User: How can a nanobody grip a site that mixes greasy side chains, exposed backbone and acidic groups that are costly to pull out of water? The target is a bacterial HU family DNA-binding protein.

Target sequence: MTKTDIINIVAEGTGLTKLETAAVIDGFLATISYALQKGDSVTLRGFGTFRTVHRNPRVGKNPKTGKPMHVKERIAPVFKASPELKKYVNSKNQQPFREEVK

Starting nanobody: QVQLVESGGGLVQPGGSLRLSCAASGSTENIAVMGWYRQAPGEQRESVASMNRFGRTRYADSVKGRFTISRDNAKNTVALQMNSLKPEDTAVYYCHAKSFGLFVMRRYWGQGTQVTVSS

Predicted starting complex, target first:
Amino acid sequence: MTKTDIINIVAEGTGLTKLETAAVIDGFLATISYALQKGDSVTLRGFGTFRTVHRNPRVGKNPKTGKPMHVKERIAPVFKASPELKKYVNSKNQQPFREEVK
Amino acid sequence: QVQLVESGGGLVQPGGSLRLSCAASGSTENIAVMGWYRQAPGEQRESVASMNRFGRTRYADSVKGRFTISRDNAKNTVALQMNSLKPEDTAVYYCHAKSFGLFVMRRYWGQGTQVTVSS
């Protein structure tokens, strides 16, 4: 599933245009990116949390020389799923959509 | 989760009018779009009119200027005013709703109400 697929699904379900929907989705992603760059977390209650973690410094191997080299500490973006999302993903749901009986 | 109940169908002469009503009950807070589809014998179900939560309406080209969708927010009811009815408007009309939950999008349908336009 791509970003374009998400835009199409959300536009259909909300009655917004694809252009309007794309702008909202872009704004959502940009806001998450901005918050993480500032060291903030983004909590979506019932869904999960975007945050950063530090990766410890380590000694690796130089691919050219084979000798040890220092690998710097890095800040990595991560997503921590909520318990509700974890439970939902483990439900036996083989279908992307549900239709209620008419 | 959501139940839809239509009313207002019937038999009418060409040029006449009918008003369909659809009441939603249950978990209605997440309904994003409500509207009407119709299905004539031997045809596929087609969208007629819809309204989203912001009041934006959409109409099939075949009904523009003749049909008007409206909403009563206090009663969670959507109505379809059908004017200048034609024999080709004869169909079963279904109330339809779409809702977004946190993990799932759902489609809901009413039982259908018959509209017959006959001279």

Model: It has to cover the greasy parts while giving buried polar groups a partner. Every structure and binding outcome here is computed, and none is an experimental finding. Numbering runs sequentially along each chain, without an antibody scheme, and mutations always belong to the binder.

User: Round 1 is F54V+F103V+R106A+R107Y. In CDR2, Phe54 rests on target Leu16. In CDR3, Phe103 meets target Phe47, Glu84, Leu85 and Tyr88, Arg106 has no steady partner, and Arg107 pairs with target Glu12. True or false: predicted binding weakens.

Model: True, and no reliable pose emerges. Shrinking both aromatics and removing a salt bridge could each hurt. The start remains the incumbent, the best design so far.

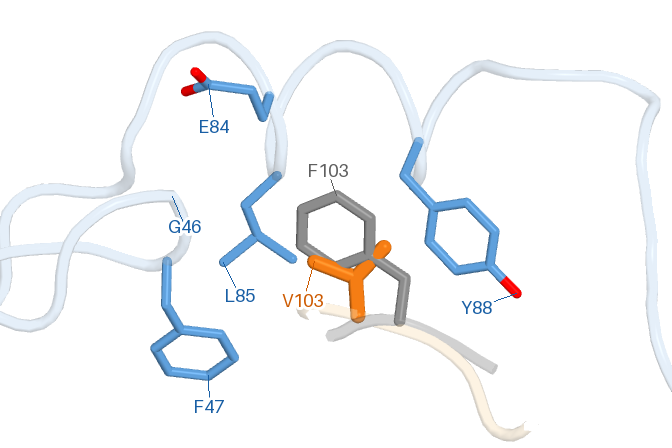
F103V by target Phe47, Leu85 and Tyr88, with the old side chain gray, the new one orange and target residues blue. Each close-up shows one of several predicted models, with close polar atoms joined by dashes; some don't hold up in repeat predictions, and the text doesn't count them.

User: Round 2, F54L+L102F+F103L+R106I, also alters CDR3's Leu102, which lies against target Gly46 and Phe47. Does the modelled hold stay as good?

Model: No, it holds less well, and its placement is uncertain. The swaps are all hydrophobic, so shape may matter, but no single cause stands out. They are dropped.

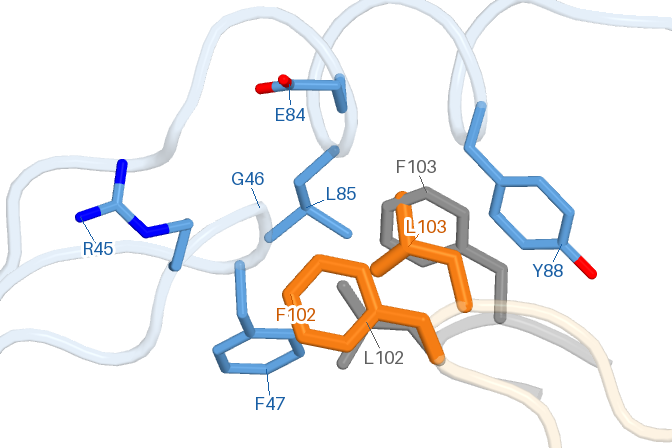
L102F+F103L by target Gly46, Phe47 and Tyr88.

User: Round 3 is F100V in CDR3, where Phe100 covers target Gly13 and Thr14. Is this a weaker binder?

Model: It is predicted to be stronger, and becomes the incumbent. Val100 only grazes those residues, but binder Met105 gains packing on target Ile9 and backbone hydrogen bonds with target Pro96 and Arg98. Removing the ring probably lets the loop settle.

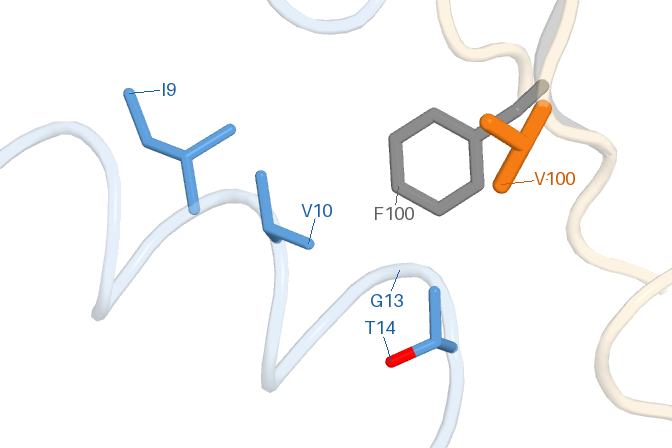
F100V by target Ile9, Gly13 and Thr14.

User: Round 4 is F54I+R107K. Phe54 contacts target Leu16, while Arg107 now forms salt bridges with target Glu12 and Glu99 and leans on target Phe97. True or false: binding loosens.

Model: False; predicted binding is roughly equal, so the incumbent stays. Ile54 just brushes Leu16, and Lys107 keeps only a backbone hydrogen bond to target Glu100. New packing of binder Asn52 on target Gly15 may compensate.

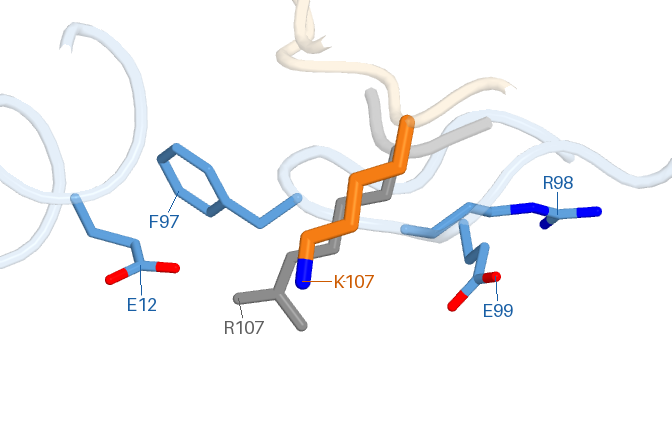
R107K by target Glu12, Phe97 and Glu99.

User: Round 5 is V33H in CDR1, where Val33 sits on target Thr14. Does it hold on as well?

Model: No, less well in the prediction, so it is dropped. His33 reaches target Thr14 and Gly15, but binder Met105 loses its backbone bond to target Arg98. The polar ring may nudge the binder out of position.

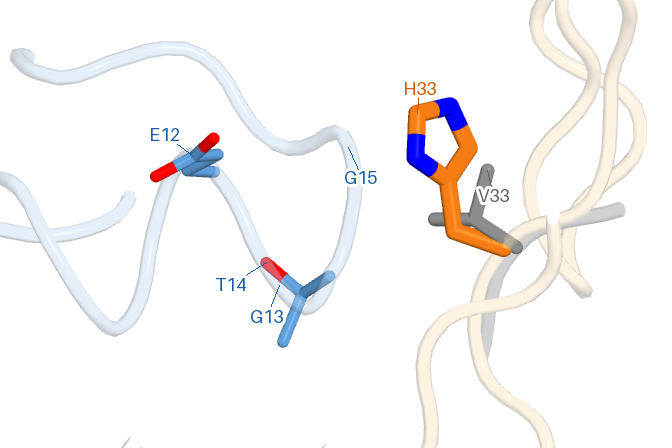
V33H by target Thr14 and Gly15.

User: Round 6 is R107K alone, replacing the partner of target Glu12 and Glu99. Does that weaken binding?

Model: The computed binding is equivalent, and the incumbent stands. Lys107 merely skims target Glu100, so those salt bridges seem dispensable here, at least with the positive charge retained.

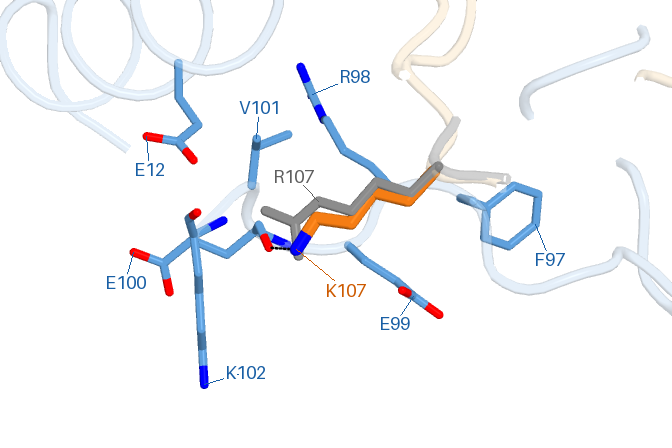
R107K by target Glu12, Glu99 and Glu100.

User: Round 7 is L102I+M105L. Leu102 touches target Gly46 and Phe47, and Met105 packs against target Ile9 and Phe97. True or false: it binds less tightly.

Model: False; it is predicted to bind more tightly and becomes the incumbent. Ile102 keeps Phe47, Leu105 keeps Ile9 and Phe97, and binder Ala32 now meets target Thr14, though some backbone bonds go. Less flexible side chains may fit better, but the credit can't be divided.

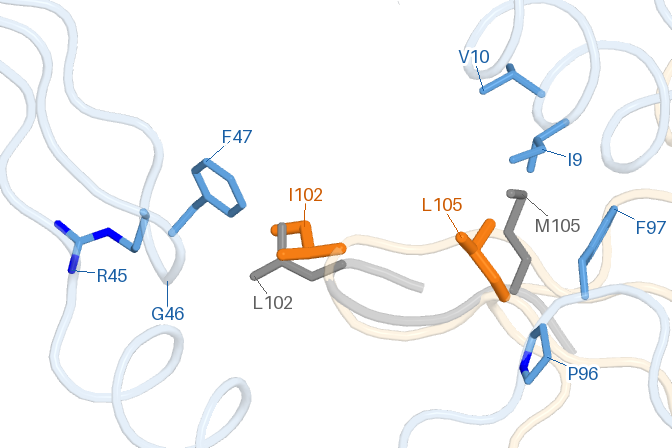
L102I+M105L by target Ile9, Phe47 and Phe97.

User: Round 8 is V100Y+L105I. Val100 touches target Gly13 and Phe97, and Leu105 target Ile9 and Phe97. Does the hold survive?

Model: No, the modelled hold is far poorer, with no dependable pose, and both are discarded. A ring at 100 may bring back crowding, though isoleucine's different branching could also interfere.

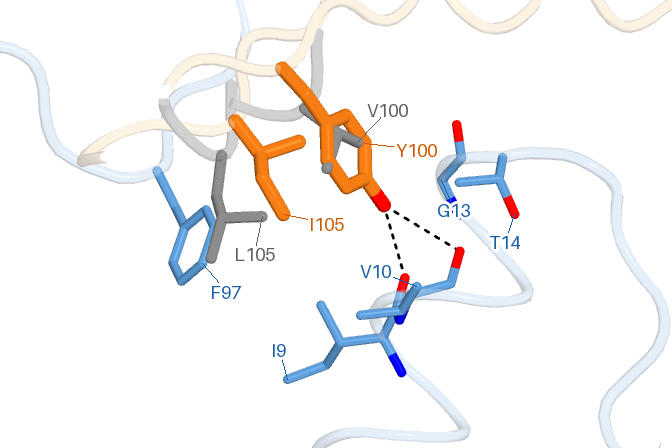
V100Y+L105I by target Ile9, Gly13 and Phe97.

User: Round 9 is F103L, where Phe103 lies against target Glu84, Leu85 and Tyr88. Is it a weaker binder?

Model: Yes, far weaker by prediction, so Phe103 stays. Leu103 has the same neighbours, but binder Val100 leaves target Gly13 and binder Leu105 leaves target Ile9. The smaller side chain may let the loop shift.

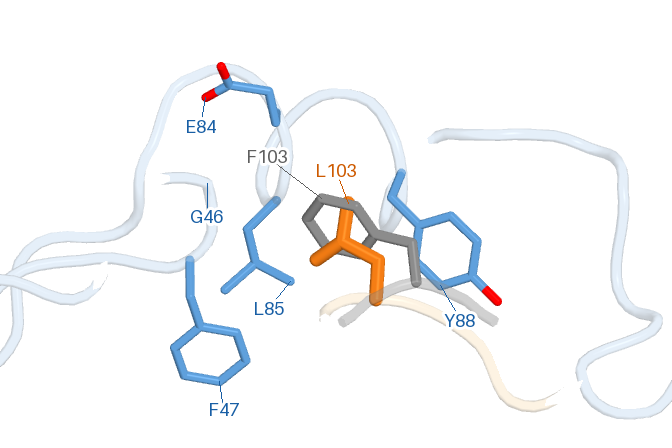
F103L by target Glu84, Leu85 and Tyr88.

User: Round 10 is A32R+V33I+R53I+F103L. CDR1's Ala32 and Val33 touch target Thr14, CDR2's Arg53 has no lasting contact, and Phe103 sits as before. True or false: binding falls.

Model: False; predicted binding improves, making this the incumbent. Arg32 and Val100 pack on target Thr14, Ile33 grazes the area, Ile53 stays unengaged, and Leu103 keeps its neighbours, while Ile102 leaves target Phe47. Since F103L hurt alone, its companions apparently change the context, though the contacts don't show how.

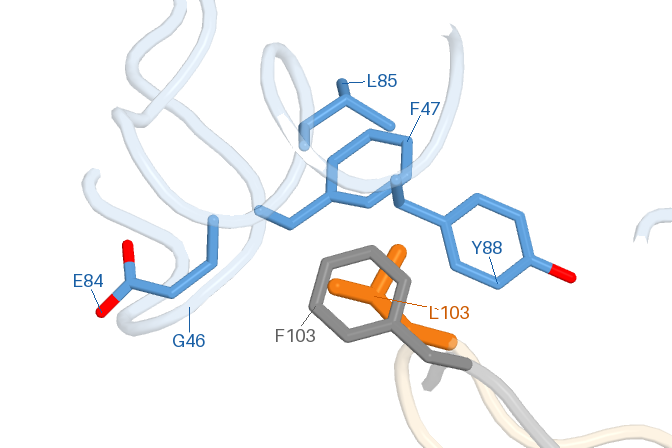
F103L by target Phe47, Leu85 and Tyr88.

User: Round 11 is N52F+R58I in CDR2. Asn52 hydrogen-bonds to the backbone of target Thr14 and Gly15, and Arg58 brushes Gly15. Does it hold as well?

Model: No, far less well in the model, with no trustworthy pose, and it is dropped. Phenylalanine cannot supply those hydrogen bonds, a plausible cause, though R58I may contribute.

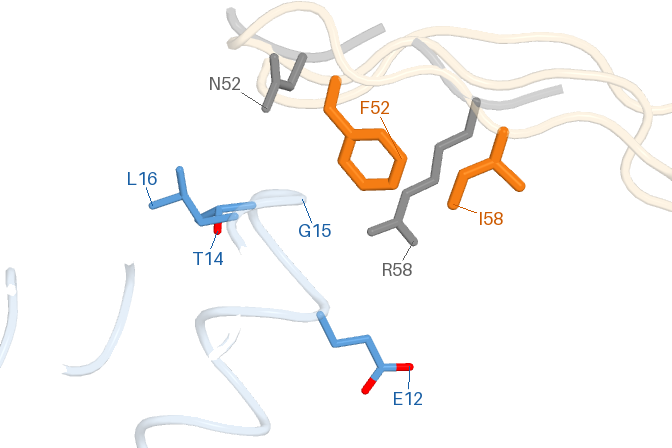
N52F+R58I by target Thr14 and Gly15.

User: Round 12 is R32L+F54W+R56Q+R107D. Arg32 touches target Thr14, Phe54 target Leu16, CDR2's Arg56 target Glu20, and Arg107 target Glu12 and Phe97. Does binding weaken?

Model: Yes, greatly, in a prediction that finds no convincing pose. Removing salt bridges and placing aspartate near glutamates probably both cost something. The incumbent stays.

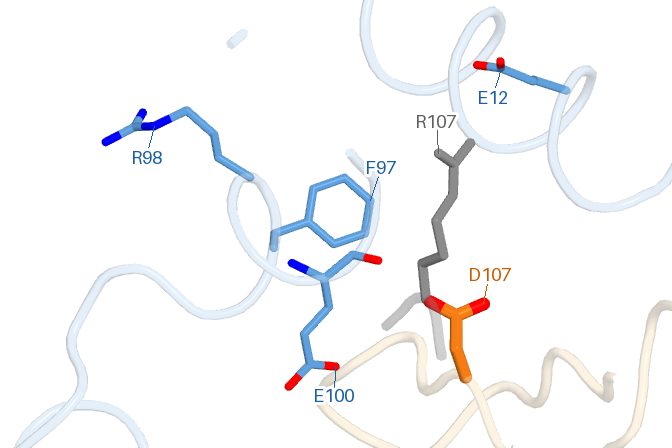
R107D by target Glu12, Phe97 and Glu100.

User: Round 13, R32M+F54W+R56S+Y108F, revisits the partners of target Thr14, Leu16 and Glu20, plus CDR3's Tyr108, which rests on target Glu100. True or false: it binds less tightly.

Model: True, predicted binding is far weaker and the pose unresolved, so it is discarded. Like the previous round, it loses Arg32 and Arg56 and adds a bulky tryptophan; any of these could be responsible.

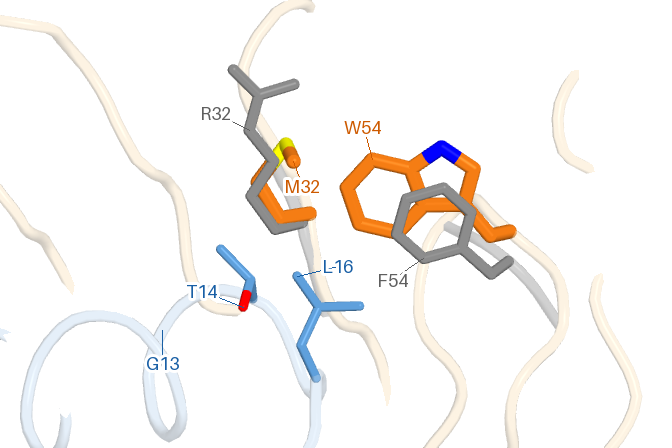
R32M+F54W by target Thr14 and Leu16.

User: Round 14 is R32G+I33M+R58H+R107G. Arg32 rests on target Thr14, Ile33 and Arg58 skim target Gly15, and Arg107 meets target Glu12 and Phe97. Is the hold maintained?

Model: No, the computed hold is much poorer, and the incumbent remains. Met33 packs along target Gly13 to Gly15 and gains a backbone bond, but His58 is disengaged and both glycines hardly make contact. They probably sacrifice packing and loosen the loops.

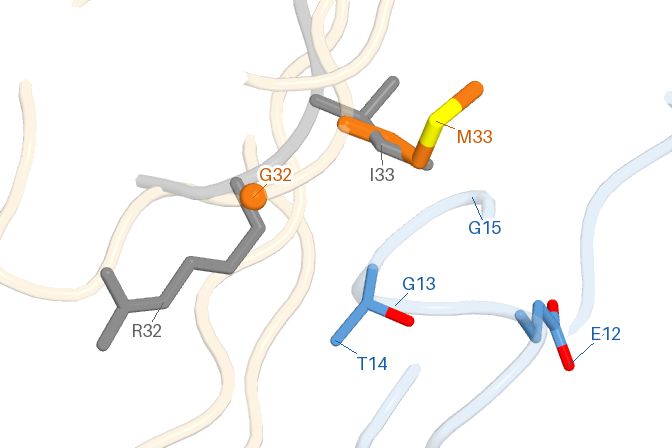
R32G+I33M by target Gly13, Thr14 and Gly15.

User: Round 15 is R32S alone, changing a side chain that packs on target Thr14. Is this a weaker binder?

Model: Yes, far weaker as predicted, so Arg32 stays. Ser32 hydrogen-bonds to the backbone of target Gly13, but binder Lys98 loses packing on target Glu12, Gly13 and Phe97. Arginine's long chain may brace this arrangement, although alanine served in earlier designs.

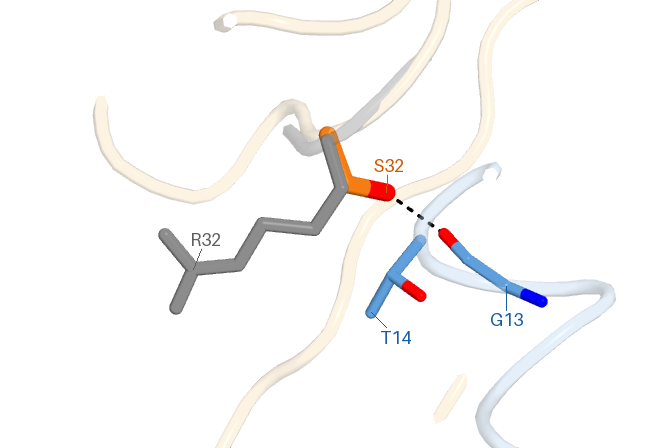
R32S by target Gly13 and Thr14.

User: Round 16 is L105R+R106Y. Leu105 nestles against target Ile9, Pro96 and Phe97, and Arg106 now pairs with target Glu100. True or false: binding drops.

Model: True, predicted binding drops sharply, and neither is kept. Arg105 scarcely reaches Ile9, and Tyr106 finds no regular partner. A charge likely suits that greasy patch poorly, and the lost salt bridge may add to the cost.

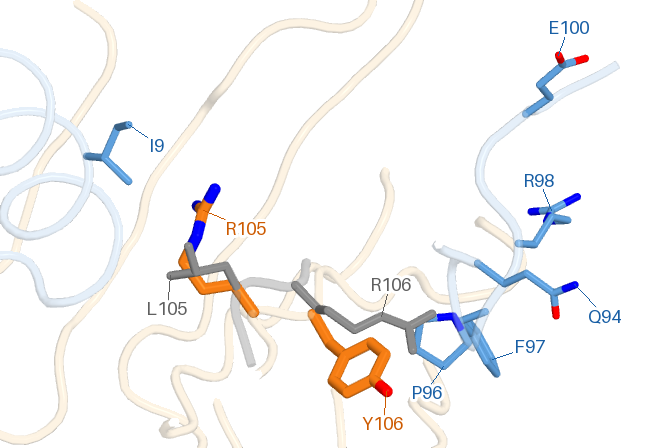
L105R+R106Y by target Ile9, Phe97 and Glu100.

User: Round 17 is L105F+R107L, with Leu105 on that same patch and Arg107 paired with target Glu12. Does it hold as well?

Model: No, it is expected to hold far less well, and is dropped. Phe105 still meets target Ile9 and Phe97, and Leu107 touches target Glu99, but Glu12 loses its salt bridges to both binder 107 and Lys98. That unpaired acid may be the problem, or the larger ring may displace the loop.

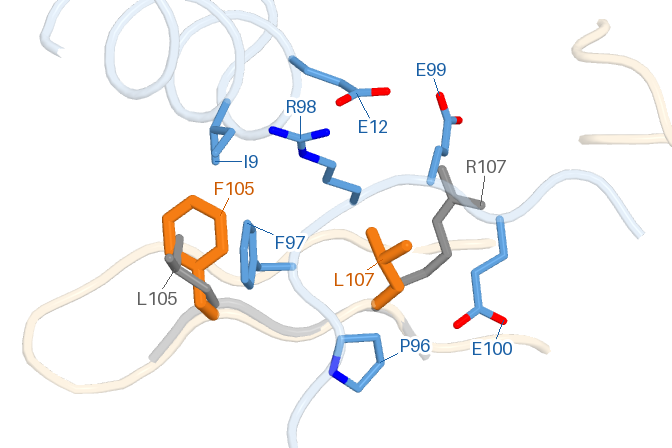
L105F+R107L by target Ile9, Glu12 and Phe97.

User: Which design comes out best overall?

Model: The one from round 10, carrying A32R+V33I+R53I+F100V+L102I+F103L+M105L. It is predicted to bind far better than the start, with a confidently modelled interface.

Its sequence: QVQLVESGGGLVQPGGSLRLSCAASGSTENIRIMGWYRQAPGEQRESVASMNIFGRTRYADSVKGRFTISRDNAKNTVALQMNSLKPEDTAVYYCHAKSVGILVLRRYWGQGTQVTVSS

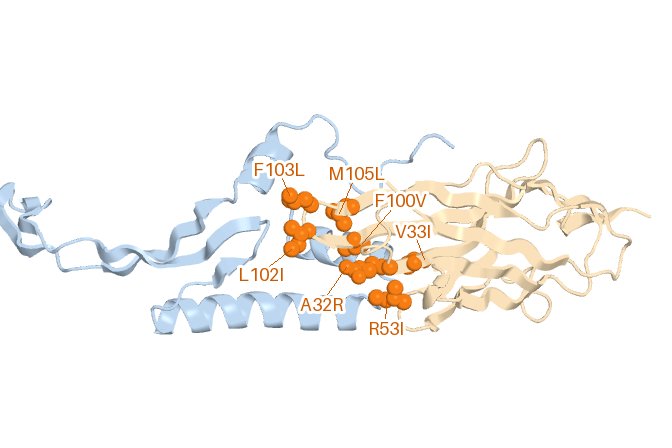
The whole final complex, with the target pale blue, the binder pale orange and side chains that differ from the start as orange spheres.

User: What does this target want from a binder?

Model: The predictions favor a compact hydrophobic CDR3: valine at 100 over target Gly13 and Thr14, and leucine at 105 against target Ile9 and Phe97. Position 103 takes a sizeable nonpolar side chain by target Leu85 and Tyr88, with leucine favored only alongside the round 10 changes. In that setting, Arg32 on target Thr14 matters too.

Around these, the best model has Asn52 bonding to target backbone, Phe54 covering target Leu16, and positive charges facing the target's acids: Lys98 and Arg107 at Glu12, Arg56 at Glu20, and Arg106 at Glu100. Lysine was tolerated at 107 in an earlier design.

The predictions argue against rings at 100, histidine at 33 and serine at 32. Less certainly, because these came in combinations, they disfavor a charge or ring at 105, tryptophan at 54, and losing Asn52 or the positive charge at 56 or 107.